# Tuning a nanobody against a PaaI family thioesterase

The target is a PaaI family thioesterase from Bacteroidales: MEEKEHIHYDQFAKNSGIKLVEAKNGEAIAKMEIRNMHLNGLNLVHGGALFTLADFTLGAAVNSLGGAHVTMSASIHYVKSAKEGTLIGISKQVSAGRTIATYDVEIRLEATNDLIAIVRGNSFKKS

The starting nanobody, numbered sequentially along its chain, is: QVQLQESGGGLVQPGGSLRLSCAASGTLSDRYSLGWYRQAPGKERELVASIFGEDEISYAESVEGRFTISRDNVKNTLYLQMNSLKPEDTAMYYCRDYQSSSWGQGTQVTVSS

Folding the sequences together gives this model.
């Protein structure tokens, strides 16, 4: 699948330790094991690491519909801190038009299912 | 929406076995990611076992070697085989579909002598 080839070349996600679990029918799940590189100065998961996982998950979800999409806008709300374990990004399609799609992405800690962050983003279809 | 219903809980002695089942109203052949969680009275809910995609299985350390997660796509059912049960395994057990964020109603497992 062409979208899997694009994800294969995503060096930022690769170097962040993000793994795509599945991307199908406009939805996706991705995982990221928390490592020292993800921590901020308080030894908590960096907000940028959380956003990276969410943006990767959103992109995988929307690109599974075909075509090439980019994130046009996104906002993140940090709900709870995390410091260890595995984070799961779970997409939730809100709407998908011809050109613009809107997604929520939940970031949850696998062990507790705690909601760590939520992102709402809009994608734009380039082609 | 996916509807989930657990069964197979009950009262068992330490060292005993139970098999939990989770029937799904949607299709599991789409390889959605699924898990078993449990919650003991006064404690937070915790992961027991998960299966992501086709073959990425994880267990909580407290149950590794004793519990086995599996699924049957023909029967559209997720299973948890629980062997060598201990009193600390006493909890309400819940099935979870990560994609839909659905939970079952739970099935009680009680391990007591």
């Amino acid at each position: 699948m062409e979208e899997k080839e694009h994800i294969h070349y995503d060096q930022f996600a690769k170097n962040s330790g993000i793994k795509l679990v599945e991307a199908k029918n406009g939805e996706a799940i991705a995982k990221m094991e928390i490592r020292n590189m993800h921590l901020n100065g308080l030894n908590l998961v960096h907000g940028g690491a959380l956003f990276t996982l969410a943006d990767f998950t959103l992109g995988a979800a929307v690109n599974s519909l075909g075509g090439a999409h980019v994130t046009m806008s996104a906002s993140i709300h940090y709900v709870k801190s995390a410091k260890e374990g595995t984070l799961i990004g779970i997409s939730k399609q809100v709407s998908a038009g011809r050109t613009i799609a809107t997604y929520d992405v939940e970031i949850r800690l696998e062990a507790t299912n705690d909601l760590i962050a939520i992102v709402r983003g809009n994608s734009f279809k380039k082609s | 929406q996916v509807q989930l219903q657990e069964s197979g809980g009950g009262l068992v002695q330490p060292g005993g076995s139970l098999r939990l089942s989770c029937a799904a109203s949607g299709t599991l052949s789409d390889r959605y990611s699924l898990g078993w969680y449990r919650q003991a009275p006064g404690k937070e809910r915790e992961l027991v076992a998960s299966i992501f995609g086709e073959d990425e299985i994880s267990y909580a350390e407290s149950v590794e070697g004793r519990f086995t997660i599996s699924r049957d796509n023909v029967k559209n059912t997720l299973y948890l085989q629980m062997n060598s049960l201990k009193p600390e395994d006493t909890a309400m057990y819940y099935c979870r579909d990560y994609q839909s964020s659905s939970w079952g109603q739970g099935t009680q497992v009680t391990v007591s002598s």

All structures and substitution effects here come from computational prediction, not measurement.

## Candidate 1

Problem: The starting nanobody is the first template, meaning the best design so far. Its F52 rests against target V21, I29, K31 and I88, its Y98 grazes target I29, I88, I90, K92 and E110, and its S101 hydrogen-bonds to target K92. True or false: F52S, Y98W and S101P together weaken predicted binding.

Solution: True, greatly. No reliable complex emerges, and no single substitution can be blamed.

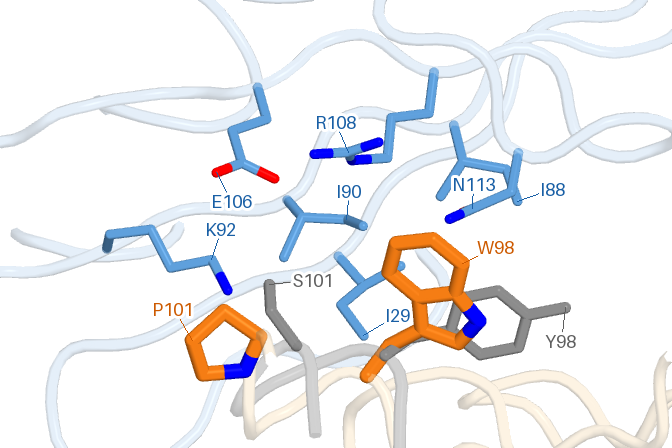
Y98W and S101P are overlaid on the template's pose, with old side chains gray, new ones orange, and target residues including I90 and K92 blue. The close-ups each come from a single predicted structure, whose polar contacts are dashed; a bond that most other predictions lack is treated as absent in the text.

## Candidate 2

Problem: In CDR2, binder S50 hydrogen-bonds to target E110 and F52 covers a hydrophobic patch, which CDR3's Y98 skims. Would you expect S50H, F52V and Y98W to destabilise the complex?

Solution: Yes, severe destabilisation is predicted, with no dependable placement. Losing the ring at 52 may contribute.

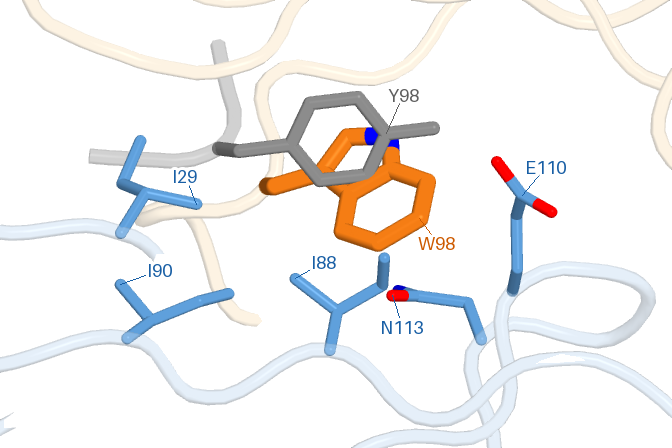
Y98W appears with target I29, I88 and I90.

## Candidate 3

Problem: Binder Y98 only brushes target I29, I88, I90, K92 and E110. True or false: relative to the template, Y98F would favor binding.

Solution: False; predicted binding is strongly disfavored. Removing just a hydroxyl leaves the docking uncertain, which such light contacts do not explain.

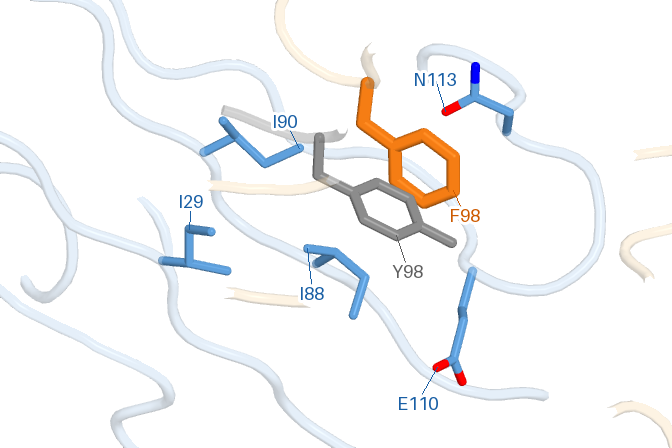
Y98F appears with target I88, I90 and E110.

## Candidate 4

Problem: Binder S33 hydrogen-bonds to target E22, binder R96 to target N113 near the like-charged R108, and binder S100 grazes target K92. Does binding get worse or better with S33A, R96D and S100L?

Solution: Much worse, the prediction says, and no convincing arrangement is found. Aspartate might suit target R108, but any benefit is hidden in this combination.

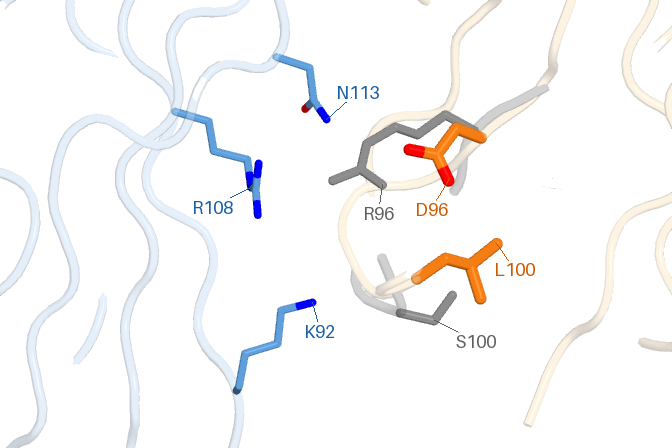
R96D and S100L are overlaid on the template's pose beside target K92, R108 and N113.

## Candidate 5

Problem: Binder Q99 lies against target E27 and hydrogen-bonds to the target's S91 backbone. Its own backbone bonds to target K92, as does binder S101. True or false: Q99I with S101N weakens binding.

Solution: True, predicted binding falls sharply, leaving no trustworthy complex. Isoleucine's inability to form side-chain hydrogen bonds may contribute.

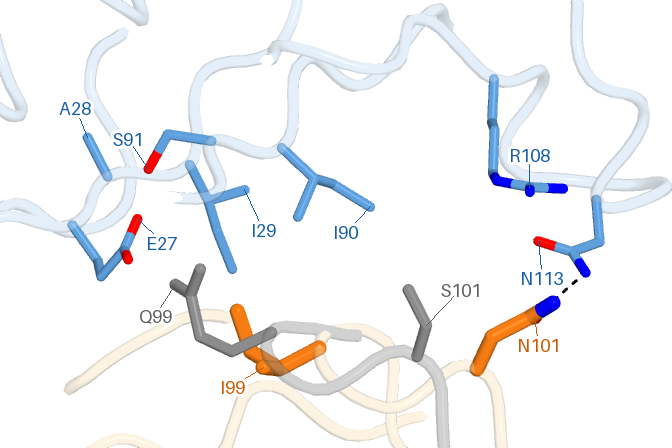
Q99I and S101N appear with target E27, I90 and S91.

## Candidate 6

Problem: Binder E56, in CDR2, leans on target K31 and forms a salt bridge with it. Would you expect E56D to destabilise the complex?

Solution: No, substantial stabilisation is predicted, and E56D enters the template. Aspartate keeps the salt bridge without the packing. The shorter acid may fit better, though the contacts hardly explain so large a gain.

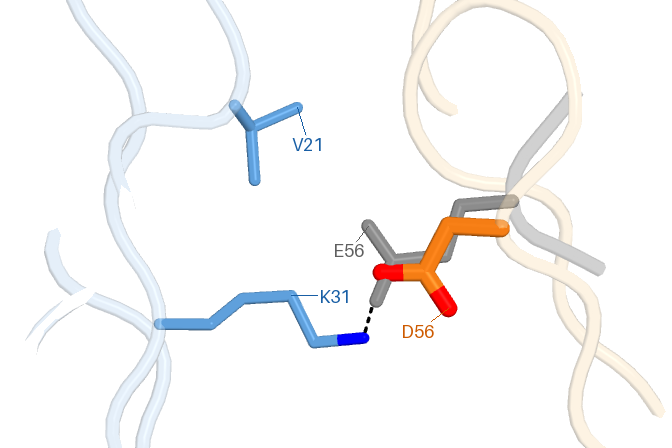
E56D appears with target V21 and K31.

## Candidate 7

Problem: Binder Y98 now skims target I29, I90 and E110. True or false: relative to the template, Y98W would favor binding.

Solution: False; modelled binding is heavily disfavored. The nanobody cannot be placed reliably, suggesting that this template does not accommodate the larger ring.

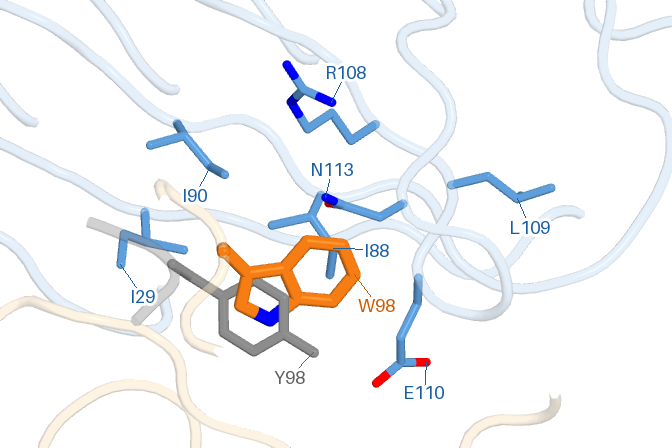
Y98W appears with target I29, I90 and E110.

## Candidate 8

Problem: Binder S50 and R96 hydrogen-bond to target E110 and N113 respectively, while binder F52 covers the hydrophobic patch. Is binding worse or better with S50D, F52W and R96L?

Solution: Far worse by prediction, with no credible docking. Repulsion between binder D50 and target E110 is one possible cause.

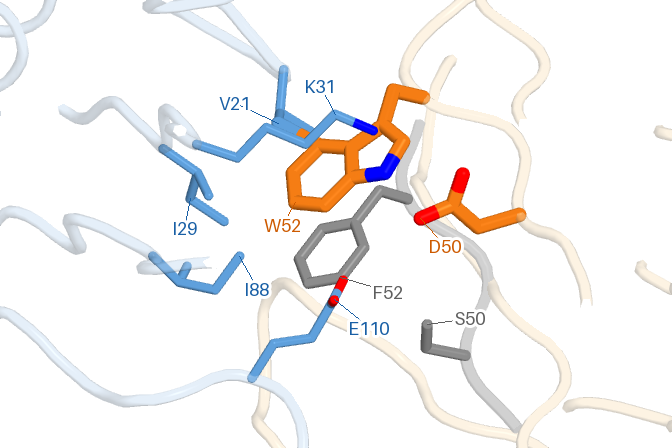
F52W and S50D appear with target V21, I29, I88 and E110.

## Candidate 9

Problem: Binder S100, in CDR3, lightly contacts target K92. True or false: S100G makes a weaker binder.

Solution: True, it is predicted to be much weaker. Glycine still grazes K92, but binder R96 loses its hydrogen bond to target N113, and binder Q99 its packing against target E27. Added flexibility here may unsettle the loop.

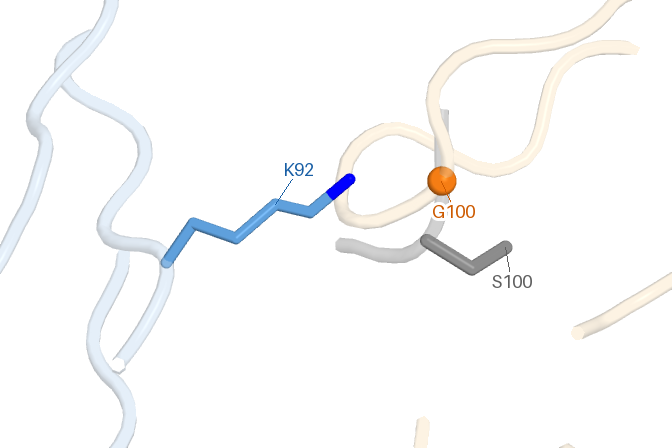
S100G appears with target K92.

## Candidate 10

Problem: Binder Y32, in CDR1, brushes target E22, and binder S101 hydrogen-bonds to target K92. Would you expect Y32P with S101G to destabilise the complex?

Solution: No, the modelled complex is stabilised, and both join the template. P32 makes no lasting contact and G101 only skims K92. However, the binder's S100 backbone now bonds to that lysine, and binder R96 settles against target N113. CDR3 may be reseating, though neither substitution is tested alone.

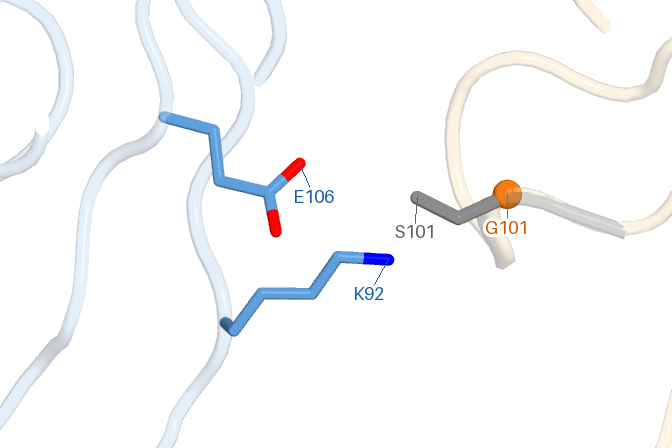
S101G appears with target K92 and E106.

## Candidate 11

Problem: Binder S58 grazes target K31 and E110, and binder Y98 grazes target I29, I90 and E110. True or false: relative to the template, S58T with Y98W would favor binding.

Solution: False; predicted binding is essentially unaffected, so the template stays. T58 remains peripheral, while W98 presses against target I88, I90, R108 and E110. Tryptophan seems tolerated in this context, but more contact brings no net gain.

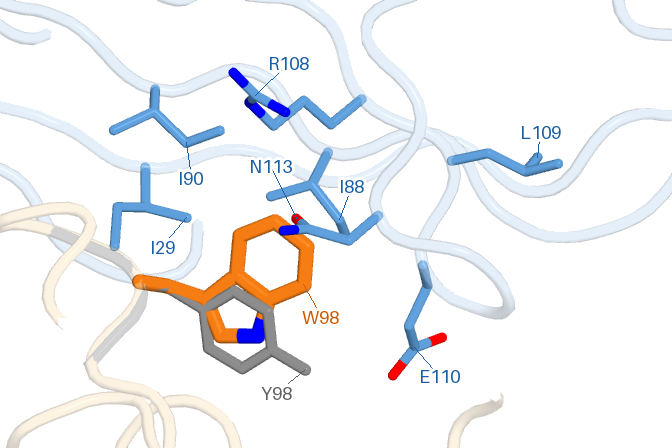
Y98W appears with target I88, I90, R108 and E110.

## Candidate 12

Problem: Binder S33 just reaches target V21 and I29, and binder G101 just reaches target K92. Does binding get worse or better with S33P and G101Q?

Solution: Predicted binding gets far worse. P33 nestles against V21 and I29, while Q101 meets target I90 and hydrogen-bonds to target E106 and R108. Yet binder F52 loses its packing with target I29, and binder S100 its bond to K92, perhaps outweighing those gains.

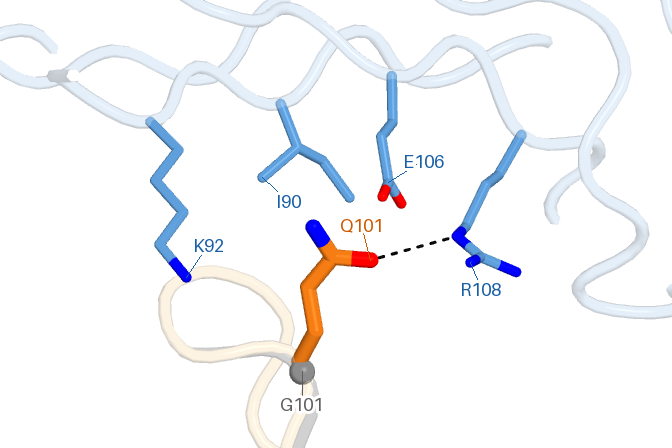
G101Q appears with target I90, K92, E106 and R108.

## Candidate 13

Problem: Binder S58 skims target K31 and E110, binder R96 bonds to target N113 near R108, and binder Q99 contacts target I29, S91 and K92. True or false: S58T, R96W and Q99R make a weaker binder.

Solution: False, it is predicted to be stronger, and all three enter the template. T58 only brushes E110. W96 lies against target R108 and N113, removing a like-charge pairing. R99 forms salt bridges with target E22 and E27 and hydrogen-bonds to the target backbone at A28 and S91. Better charge matching plausibly outweighs the lost links from binder D56 and S100 to target K19 and K92, though credit cannot be divided.

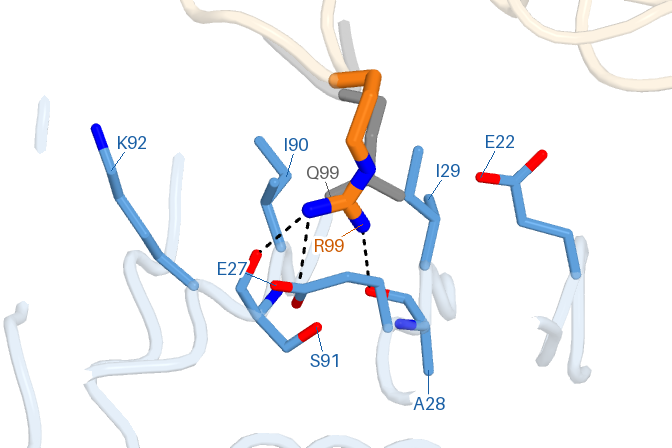
Q99R appears with target E22, E27, A28 and S91.

## Candidate 14

Problem: Binder R31 grazes target E22, and binder F52 sits on target V21, I29 and I88. Would you expect R31G with F52A to destabilise the complex?

Solution: Yes, computed stability drops steeply. G31 still grazes E22, but A52 scarcely reaches V21, and binder S50 loses its bond to target E110. Uncovering the hydrophobic patch is a plausible cause, though not isolated.

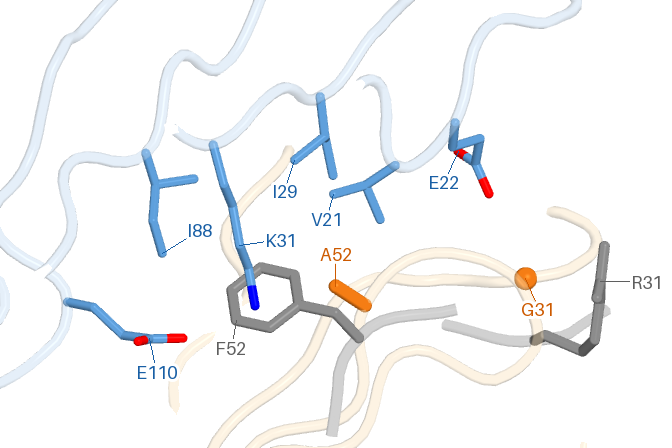
F52A and R31G appear with target V21, E22, I29 and I88.

## Candidate 15

Problem: Binder S33 skims target V21, E22 and I29, binder G53 skims V21, and binder Y98 now rests on target I88. True or false: relative to the template, S33Q, G53S and Y98N would favor binding.

Solution: False; they strongly disfavor predicted binding. Q33 makes only glancing contacts, S53 has no steady partner, and N98 meets target I90. Binder F52 loses its packing against target I29 and I88, which may explain the decline.

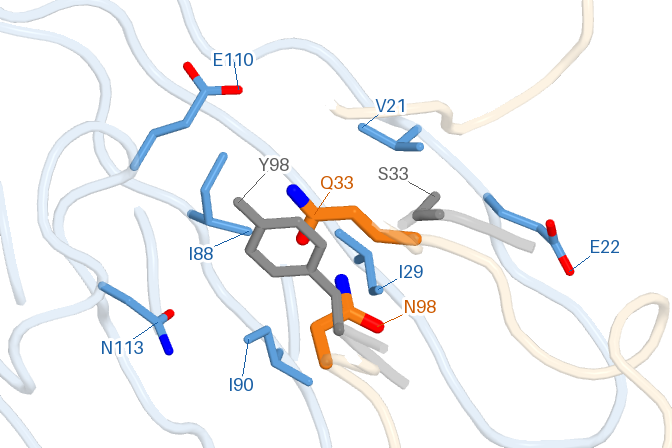
Y98N and S33Q appear with target I29, I88 and I90.

## Candidate 16

Problem: Binder R31 brushes target E22, and binder Y98 leans on target I88. Is binding worse or better with R31T and Y98W?

Solution: Neither, by prediction, and the template stays. W98 spreads across target I88, I90, R108 and E110. Binder Y37, F52 and W96 lose packing with target T112, I29 and R108 respectively, possibly cancelling the gain.

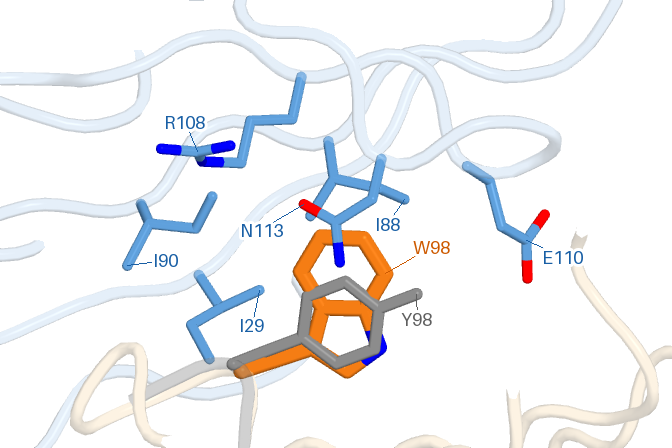
Y98W appears with target I88, I90 and R108.

## Candidate 17

Problem: Binder S50 hydrogen-bonds to target E110. True or false: S50K makes a weaker binder.

Solution: False; predicted binding barely shifts, and serine stays. K50 forms a salt bridge with E110, and binder S33 gains a hydrogen bond to target E22. The cost of immobilising and dehydrating lysine may offset these.

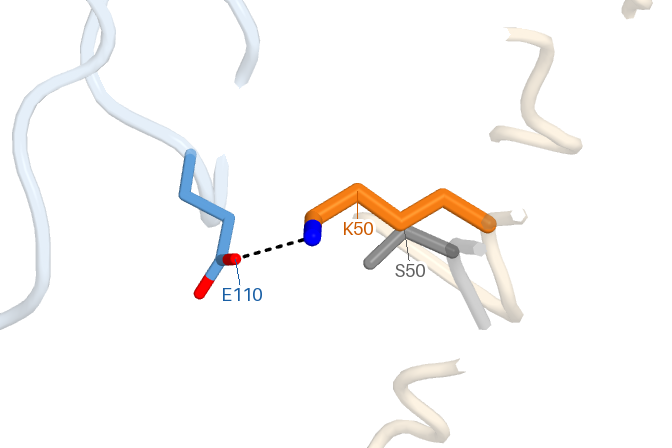
S50K appears with target E110.

## What the target wants

The best design is candidate 13, which carries Y32P, E56D, S58T, R96W, Q99R and S101G: QVQLQESGGGLVQPGGSLRLSCAASGTLSDRPSLGWYRQAPGKERELVASIFGEDDITYAESVEGRFTISRDNVKNTLYLQMNSLKPEDTAMYYCWDYRSGSWGQGTQVTVSS

Its interface is confidently modelled, and its predicted binding is far better than the starting nanobody's.

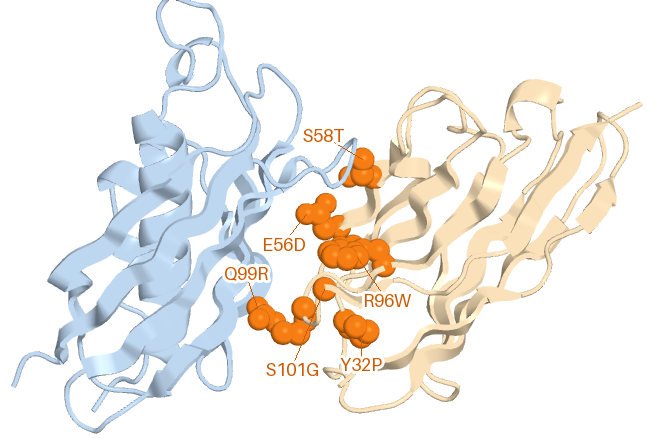
The final complex shows the target in pale blue, the binder in pale orange and the substituted side chains as orange spheres.

In CDR2, the predictions favor phenylalanine at 52 over target V21, I29 and I88, a short acid at 56 facing target K31, and a hydrogen-bond donor at 50 for target E110. In CDR3, they favor the combination of tryptophan at 96 against target R108 and N113 with arginine at 99 engaging target E22 and E27. Framework residues Y37, R45, L47 and W103, never varied, hold the target's E110–D114 loop.

The predictions also favor keeping binder Y98 and S100, even where their contacts look slight, and tolerate tryptophan at 98 only in some backgrounds. They count against glycine at 100, although glycine at 101 paired with proline at 32 is favored. They also disfavor every tested combination that replaces binder F52 or S33.